Researcher: The target is a histidine kinase/HSP90-like ATPase domain-containing protein from an unclassified Helicobacter.

Target sequence: MHSKIFNVSADFKSIDKLIKNLPVFSLTKHQDITLVLFEVLSNILEHAIFGNEKNEIFEGKIKKSLQKINLSFFHQSNKLEVIIHYRRIPYTKKSRCFFGGNGKKIIKYLCKNYSYGNIGKMAYEKISFCLK

Starting nanobody, numbered sequentially along its chain: QVQLQESGGGLVQAGGSLRLSCAASGSFVFILPMGWYRQAPGKQRELVAAISRNGNTDYANSVKGRFTISRDNAANTVYLQMNSLKPEDTAVYYCNVATYRRGEPIKTYWGQGTQVTVSS

Structure prediction before any mutation:
């Protein structure tokens, strides 16, 4: 089993840099993997770490967090599993609806499985891809 | 199958200290967050402290400044250092871990609990 671990600053610039420099696990699935990862990580920033209203983001206001988001990639054969671990804000009545309609479709169609959980504020998410 | 071994509970006088340990063993690839919960008689189980694999921590307000959570990733062990103990800290303390094993959903496990009793 091959594994790679990344600790990424919790901001959009750092996430963009990670996505642009992501190792290629499958030539045919690379775009799908990067699209899913960008959607998931963007959702984590907006809703789970910052809890920002969309207006704050559109107005170019960017909050800072000192935490690092941990990503662990586990590759074997035609399977890739990505574990994402981070500290989140407390749950609210709407915090469990991270993905809008397009985000749900991206997750549903482009990855094999998606799951999440937490212990206190320590959150984790697992994304599984079939690489063929 | 993951096995949790908790230790370090006992009877202590107010103002004293205890150190709880929880070692995780078994078949897993990766341990994610670990944490301590407690349950006093007649109360719901509540979070005391949690720690991520990369060292981020969270504490209940009632223990902040008195309790410190830490982990040893090589030993798959989490510790709770409890200082300045108060009678209100009397409870059964439970270890909780999340583990990953390839090809399976992430699973969470609870320890059997260790009693902490703080006398006046």
């Amino acid at each position: 089993m091959h594994s790679k671990i990344f600790n990424v600053s919790a901001d959009f610039k750092s996430i963009d840099k990670l996505i642009k420099n992501l190792p290629v696990f499958s030539l045919t699935k690379h775009q799908d993997i990067t699209l899913v990862l960008f959607e998931v990580l963007s959702n984590i920033l907006e809703h789970a770490i910052f809890g920002n209203e969309k207006n704050e983001i559109f107005e170019g206001k960017i909050k800072k967090s000192l935490q690092k988001i941990n990503l662990s990639f586990f590759h074997q054969s035609n399977k890739l599993e990505v574990i994402i671990h981070y500290r989140r804000i407390p749950y609210t009545k709407k915090s469990r609806c991270f993905f809008g309609g397009n985000g749900k479709k991206i997750i549903k169609y482009l990855c094999k499985n998606y799951s999440y959980g937490n212990i206190g504020k320590m959150a984790y998410e697992k994304i599984s891809f079939c690489l063929k | 199958q993951v096995q949790l071994q908790e230790s370090g509970g006992g009877l202590v006088q107010a103002g004293g200290s205890l150190r709880l340990s929880c070692a995780a063993s078994g078949s897993f690839v990766f341990i994610l967050p670990m944490g301590w919960y407690r349950q006093a008689p007649g109360k719901q189980r509540e979070l005391v402290a949690a720690i991520s694999r990369n060292g981020n921590t969270d504490y209940a307000n009632s223990v902040k400044g008195r309790f410190t959570i830490s982990r040893d990733n090589a030993a798959n062990t989490v510790y709770l250092q409890m200082n300045s103990l108060k009678p209100e800290d009397t409870a059964v303390y439970y270890c909780n871990v999340a583990t990953y094993r390839r090809g399976e959903p992430i699973k969470t496990y609870w320890g059997q609990g260790t009693q902490v009793t703080v006398s006046s």

Modeller: All structures and shifts in binding here are predictions, not measurements.

Researcher: The first round is N56R+I106L. The binder's Asn56, in CDR2, rests on target Met122, and its Ile106, in CDR3, on target Tyr124 and Lys126. What happens?

Modeller: Predicted affinity decreases sharply, so the starting design remains the baseline. No reliable binding pose emerges, and the contacts cannot show whether the long, charged arginine or the differently branched leucine is responsible.

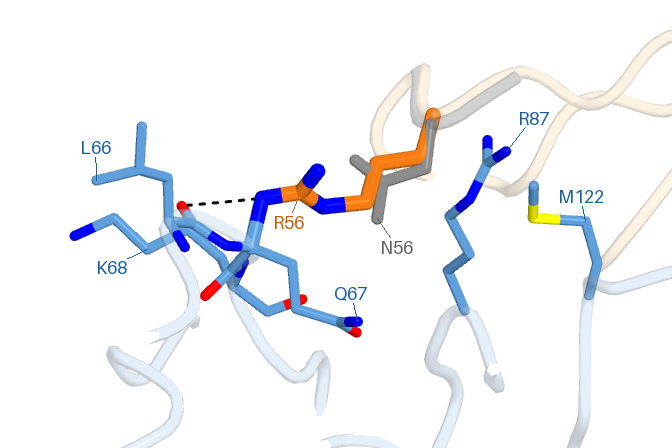
N56R, with the old side chain gray, the new one orange, and target residues including Lys68, Arg87 and Met122 blue. Here and below, any dashes link polar atoms that lie close in one sampled model; only those that persist from model to model count as bonds in the text.

Researcher: What about Y100R+P105F in CDR3? Tyr100 lies against target Phe74, Glu81, Ile83 and Lys126 and hydrogen-bonds to Glu81, while Pro105 grazes Lys126.

Modeller: It scores far below the baseline, with no dependable pose. Arginine could pair with Glu81 but may be a poor substitute for a ring on this partly hydrophobic patch. Losing proline could also loosen the loop.

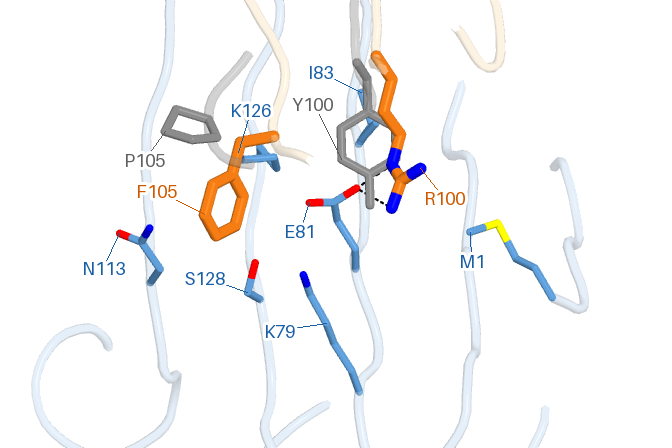
Y100R+P105F near target Glu81, Ile83 and Lys126.

Researcher: And F30Y+P105L? Phe30, in CDR1, contacts target Phe74, and Pro105 has only its light touch on target Lys126.

Modeller: This pair is predicted to bind much more weakly, and its placement is uncertain. The added hydroxyl may suit a nonpolar contact poorly, or CDR3 may need its proline.

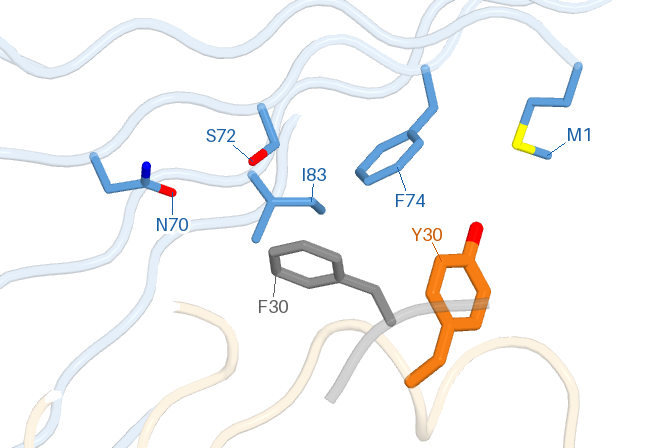
F30Y beside target Ser72, Phe74 and Ile83.

Researcher: Next is S52D+T108Y. Ser52 in CDR2 sits against target His85 and Met122, and Thr108 in CDR3 just reaches target Tyr124.

Modeller: It scores below the baseline. Tyr108 contacts target Ile119 and Tyr124, hydrogen-bonding to Tyr124 and the Asn118 backbone. Asp52 keeps Met122, but both it and binder Pro33 lose His85. Those losses, or the cost of partly burying a charge, may outweigh the new bonds.

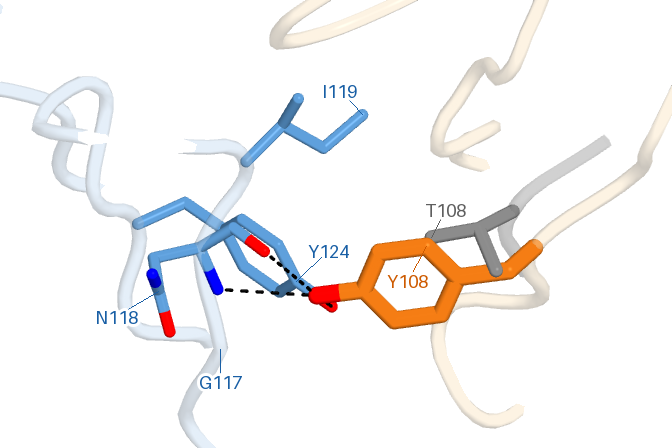
T108Y with target Asn118, Ile119 and Tyr124.

Researcher: How does P33I+S52N fare? Pro33 in CDR1 touches target His85, Ile119, Met122 and Tyr124, sharing His85 and Met122 with binder Ser52.

Modeller: Predicted affinity is about unchanged, and the baseline stays. Ile33 trades target His85 for Ala123, Asn52 keeps only Met122, and binder Phe30 gains target Ile83. The gains and losses may cancel.

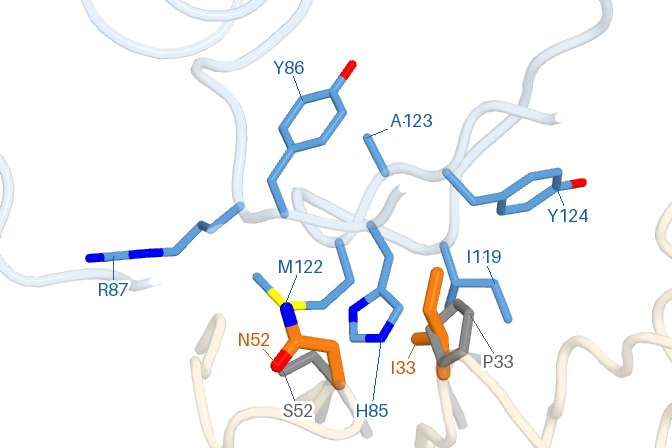
P33I+S52N among target His85, Ile119, Met122, Ala123 and Tyr124.

Researcher: In G35F+R53Q, Gly35 of CDR1 starts out skimming target Ile119, and Arg53 of CDR2 target His85.

Modeller: The changes are predicted to weaken binding greatly, leaving no trustworthy pose. Such faint contacts do not explain it, though a phenyl ring may not fit where glycine sits.

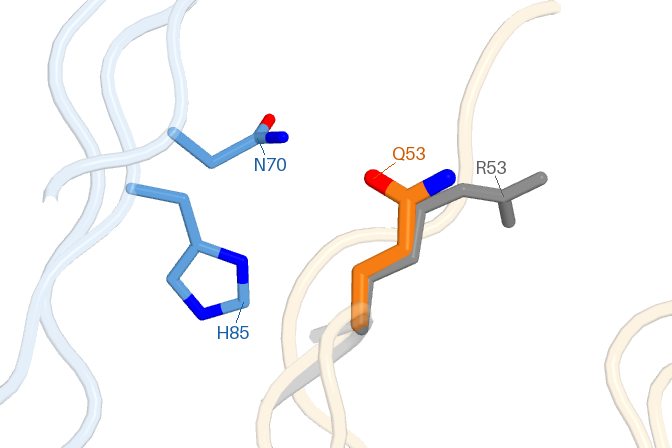
R53Q laid onto the baseline pose, near target Asn70 and His85.

Researcher: What of F30I+I51N? Binder Phe30 leans on target Phe74, while Ile51 in CDR2 hardly meets target Met122.

Modeller: It scores far lower and cannot be placed reliably. Isoleucine gives up an aromatic pairing, and a polar residue at 51, a position that usually faces the nanobody's core, could unsettle CDR2.

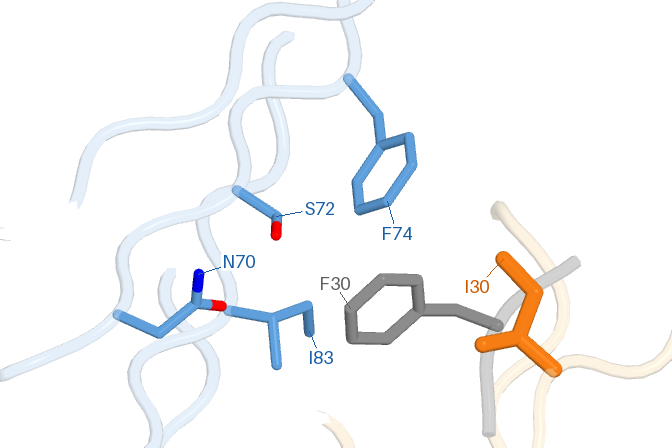
F30I near target Phe74 and Ile83.

Researcher: Then comes D58F+V97L. Asp58 in CDR2 forms salt bridges with target Arg87 and Lys121, and Val97 in CDR3 brushes target Ile119.

Modeller: Predicted affinity decreases steeply, with no convincing pose. Phenylalanine cannot pair with those positive charges, a plausible cause, although the leucine may contribute.

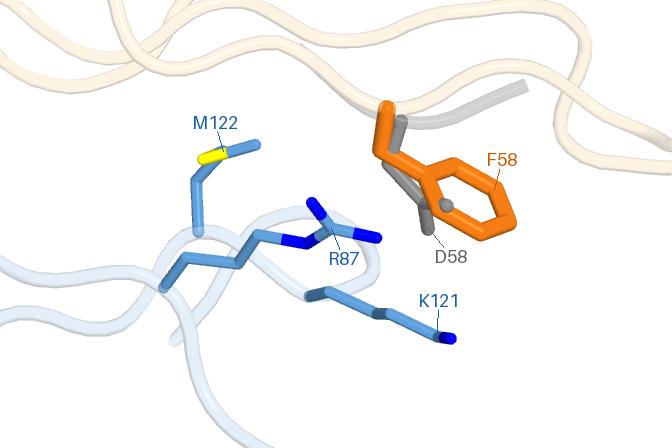
D58F with target Arg87, Lys121 and Met122.

Researcher: And F30Q+L32Y, both in CDR1? Phe30 meets target Phe74, and Leu32 lies on target Ile83 and Tyr124.

Modeller: The variant is predicted to bind far more weakly, and its contacts are unresolved. Glutamine makes a hydrophobic contact polar, while tyrosine may be too large for the leucine's space.

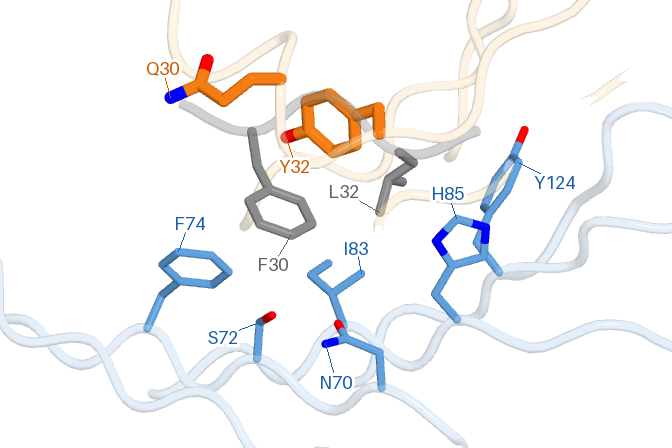
F30Q+L32Y laid onto the baseline pose, by target Phe74, Ile83 and Tyr124.

Researcher: S52Y+V97F replaces binder Ser52, against target His85 and Met122, and binder Val97, at the edge of target Ile119. What follows?

Modeller: A large decrease in predicted affinity, without a settled pose. Either ring could cause crowding, at the interface or within the nanobody.

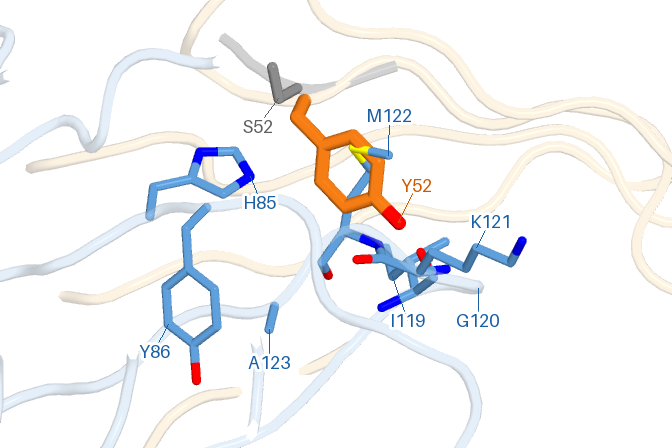
S52Y overlaid on the baseline pose, near target His85 and Met122.

Researcher: What about L32G+P33A in CDR1? Leu32 covers target Ile83 and Tyr124, and Pro33 meets target His85, Ile119, Met122 and Tyr124.

Modeller: It scores far below the baseline. Gly32 only grazes His85, Ala33 keeps Ile119 and Tyr124, and binder Ser52 loses His85. Binder Phe30 picks up Ile83 and His85, and binder Asn54 reaches target Asn70. These gains probably cannot replace the leucine's hydrophobic bulk, and the loop may also become too flexible.

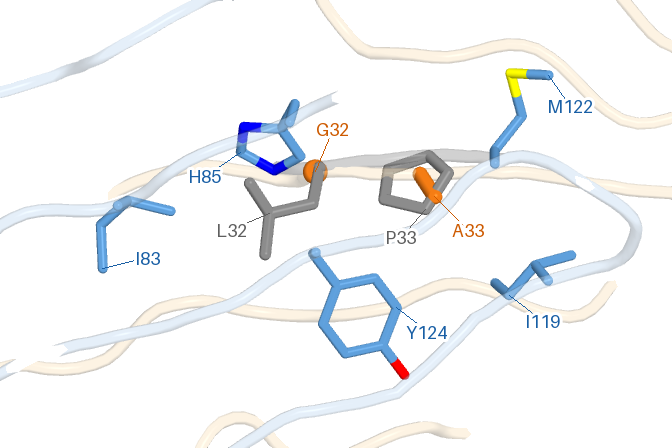
L32G+P33A with target Ile83, His85, Ile119 and Tyr124.

Researcher: Next is R102G+E104M in CDR3. Arg102 contacts target Met1 and hydrogen-bonds to target Gln76, and the backbone of Glu104 bonds to target Lys126.

Modeller: This is predicted to weaken binding severely, and no clear pose results. Methionine could make the same backbone bond, so the cause may be the missing arginine contacts, a floppier loop, or the lost negative charge near Lys126.

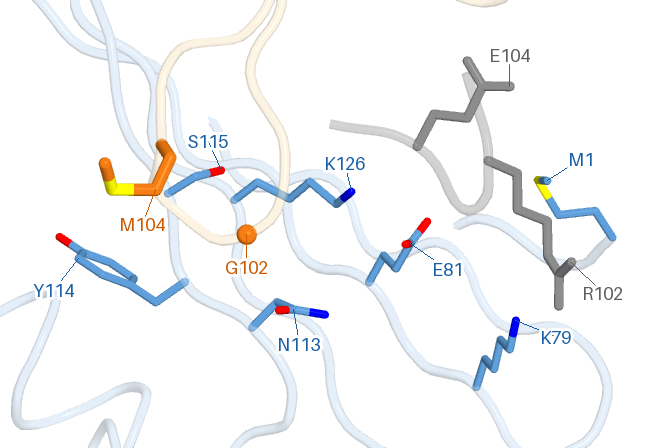
R102G+E104M laid onto the baseline pose, near target Met1, Lys79 and Lys126.

Researcher: And P33S+R102S? Binder Pro33 sits among target His85, Ile119, Met122 and Tyr124, and binder Arg102 reaches target Met1 and Gln76.

Modeller: It is predicted to bind more weakly. Ser33 retains Ile119 and Tyr124, while Ser102 exchanges the arginine's partners for a hydrogen bond to target Lys79. A hydroxyl may be unwelcome beside Ile119, or the shorter reach at 102 may matter.

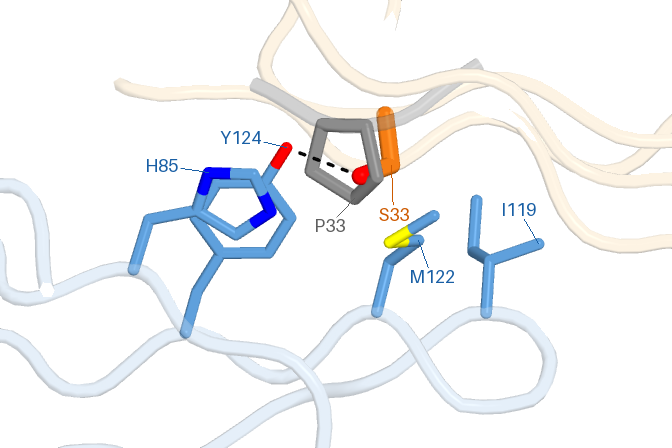
P33S with target His85, Ile119, Met122 and Tyr124.

Researcher: How about S52Y+T108M? Binder Ser52 adjoins target His85 and Met122, and binder Thr108 lightly touches target Tyr124.

Modeller: It scores far lower, with no credible pose. Tyr52 has now fared badly alongside two different changes, which suggests it does not fit, though it is never tested alone.

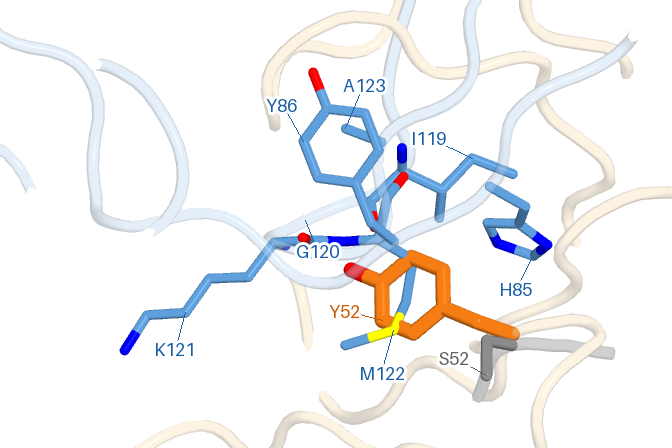
S52Y superposed on the baseline pose, beside target His85, Ile119 and Met122.

Researcher: What does P33A+G103F do? Binder Pro33 contacts target His85, Ile119, Met122 and Tyr124, while Gly103 in CDR3 makes a backbone hydrogen bond to target Glu81.

Modeller: Predicted affinity increases, and this becomes the baseline. Phe103 keeps the backbone bond and spreads over target Lys79, Glu81, Lys112, Ser128, Phe129 and Cys130. Ala33 holds Ile119 and Tyr124. Binder Leu32 gains target His85, and binder Ile106 gains contact and a backbone bond with target Ser115. Meanwhile the binder's Ser52 loses His85, its Tyr100 loses target Phe74, and its Asp58 loses the salt bridge to target Lys121.

The ring probably helps by covering strand surface that glycine leaves bare, including the lysines' hydrocarbon stems, but neither change is isolated. Since Ala33 is tolerated here, Gly32 looks the likelier problem in L32G+P33A.

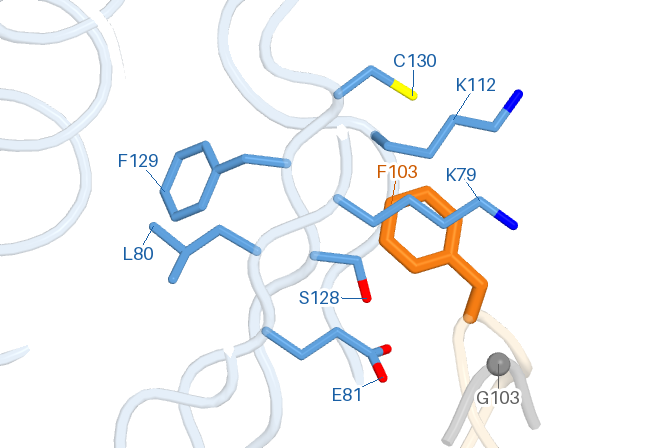
G103F with target Lys79, Glu81, Lys112, Ser128, Phe129 and Cys130.

Researcher: On that baseline comes S52N+N54F in CDR2. Ser52 now touches only target Met122, and Asn54 just brushes target Asn70.

Modeller: The pair is predicted to strengthen binding and is carried forward. Asn52 keeps Met122, Phe54 lies against target Asn70 and His85, and binder Arg53 gains hydrogen bonds to target Ser72 and His85. The ring may both add buried surface and help position the arginine, although Asn52 could share in the effect.

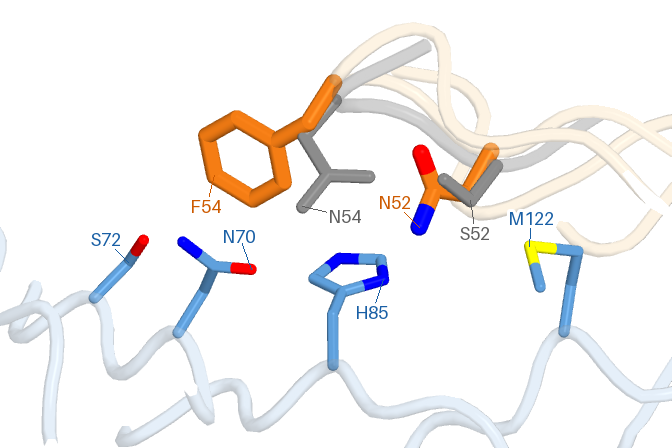
S52N+N54F with target Asn70, Ser72, His85 and Met122.

Researcher: Which design is best overall?

Modeller: The one carrying P33A+S52N+N54F+G103F, which is predicted to bind far more tightly than the start, with a confidently modelled interface.

Its sequence: QVQLQESGGGLVQAGGSLRLSCAASGSFVFILAMGWYRQAPGKQRELVAAINRFGNTDYANSVKGRFTISRDNAANTVYLQMNSLKPEDTAVYYCNVATYRRFEPIKTYWGQGTQVTVSS

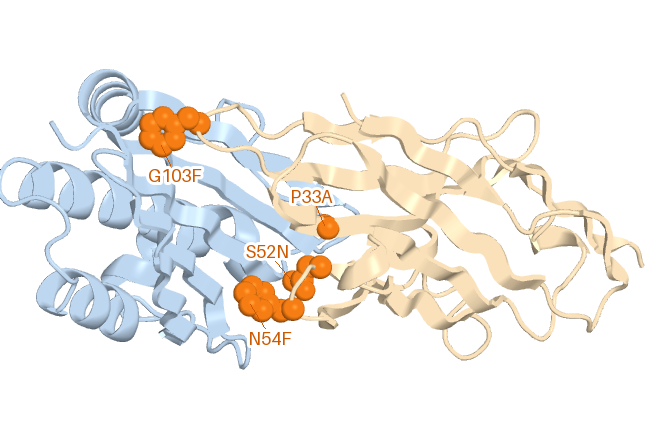
The final complex, with the target pale blue, the binder pale orange, and side chains that differ from the start as orange spheres.

Researcher: So what does this target want from a binder?

Modeller: The predictions favor nonpolar cover across its strands, supported by polar anchors. On the binder, that means Phe30 against target Phe74, Leu32 and Ile106 against target Tyr124, and a nonpolar residue at 33, with framework Tyr37, against target Ile119. The anchors are Asp58, paired with target Arg87, Arg53, bonded to target Ser72 and His85, and Tyr100 and the CDR3 backbone, both bonded to target Glu81. The favored designs add aromatic rings at binder positions 103 and 54, where the earlier residues cover little, and keep 52 compact and neutral.

The predictions disfavor variants that replace the binder's Phe30, Leu32, Asp58, Tyr100, Arg102 or Pro105, put tyrosine or aspartate at 52, or enlarge 35, 97 or 108. Because every change comes paired, each of these preferences is an inference.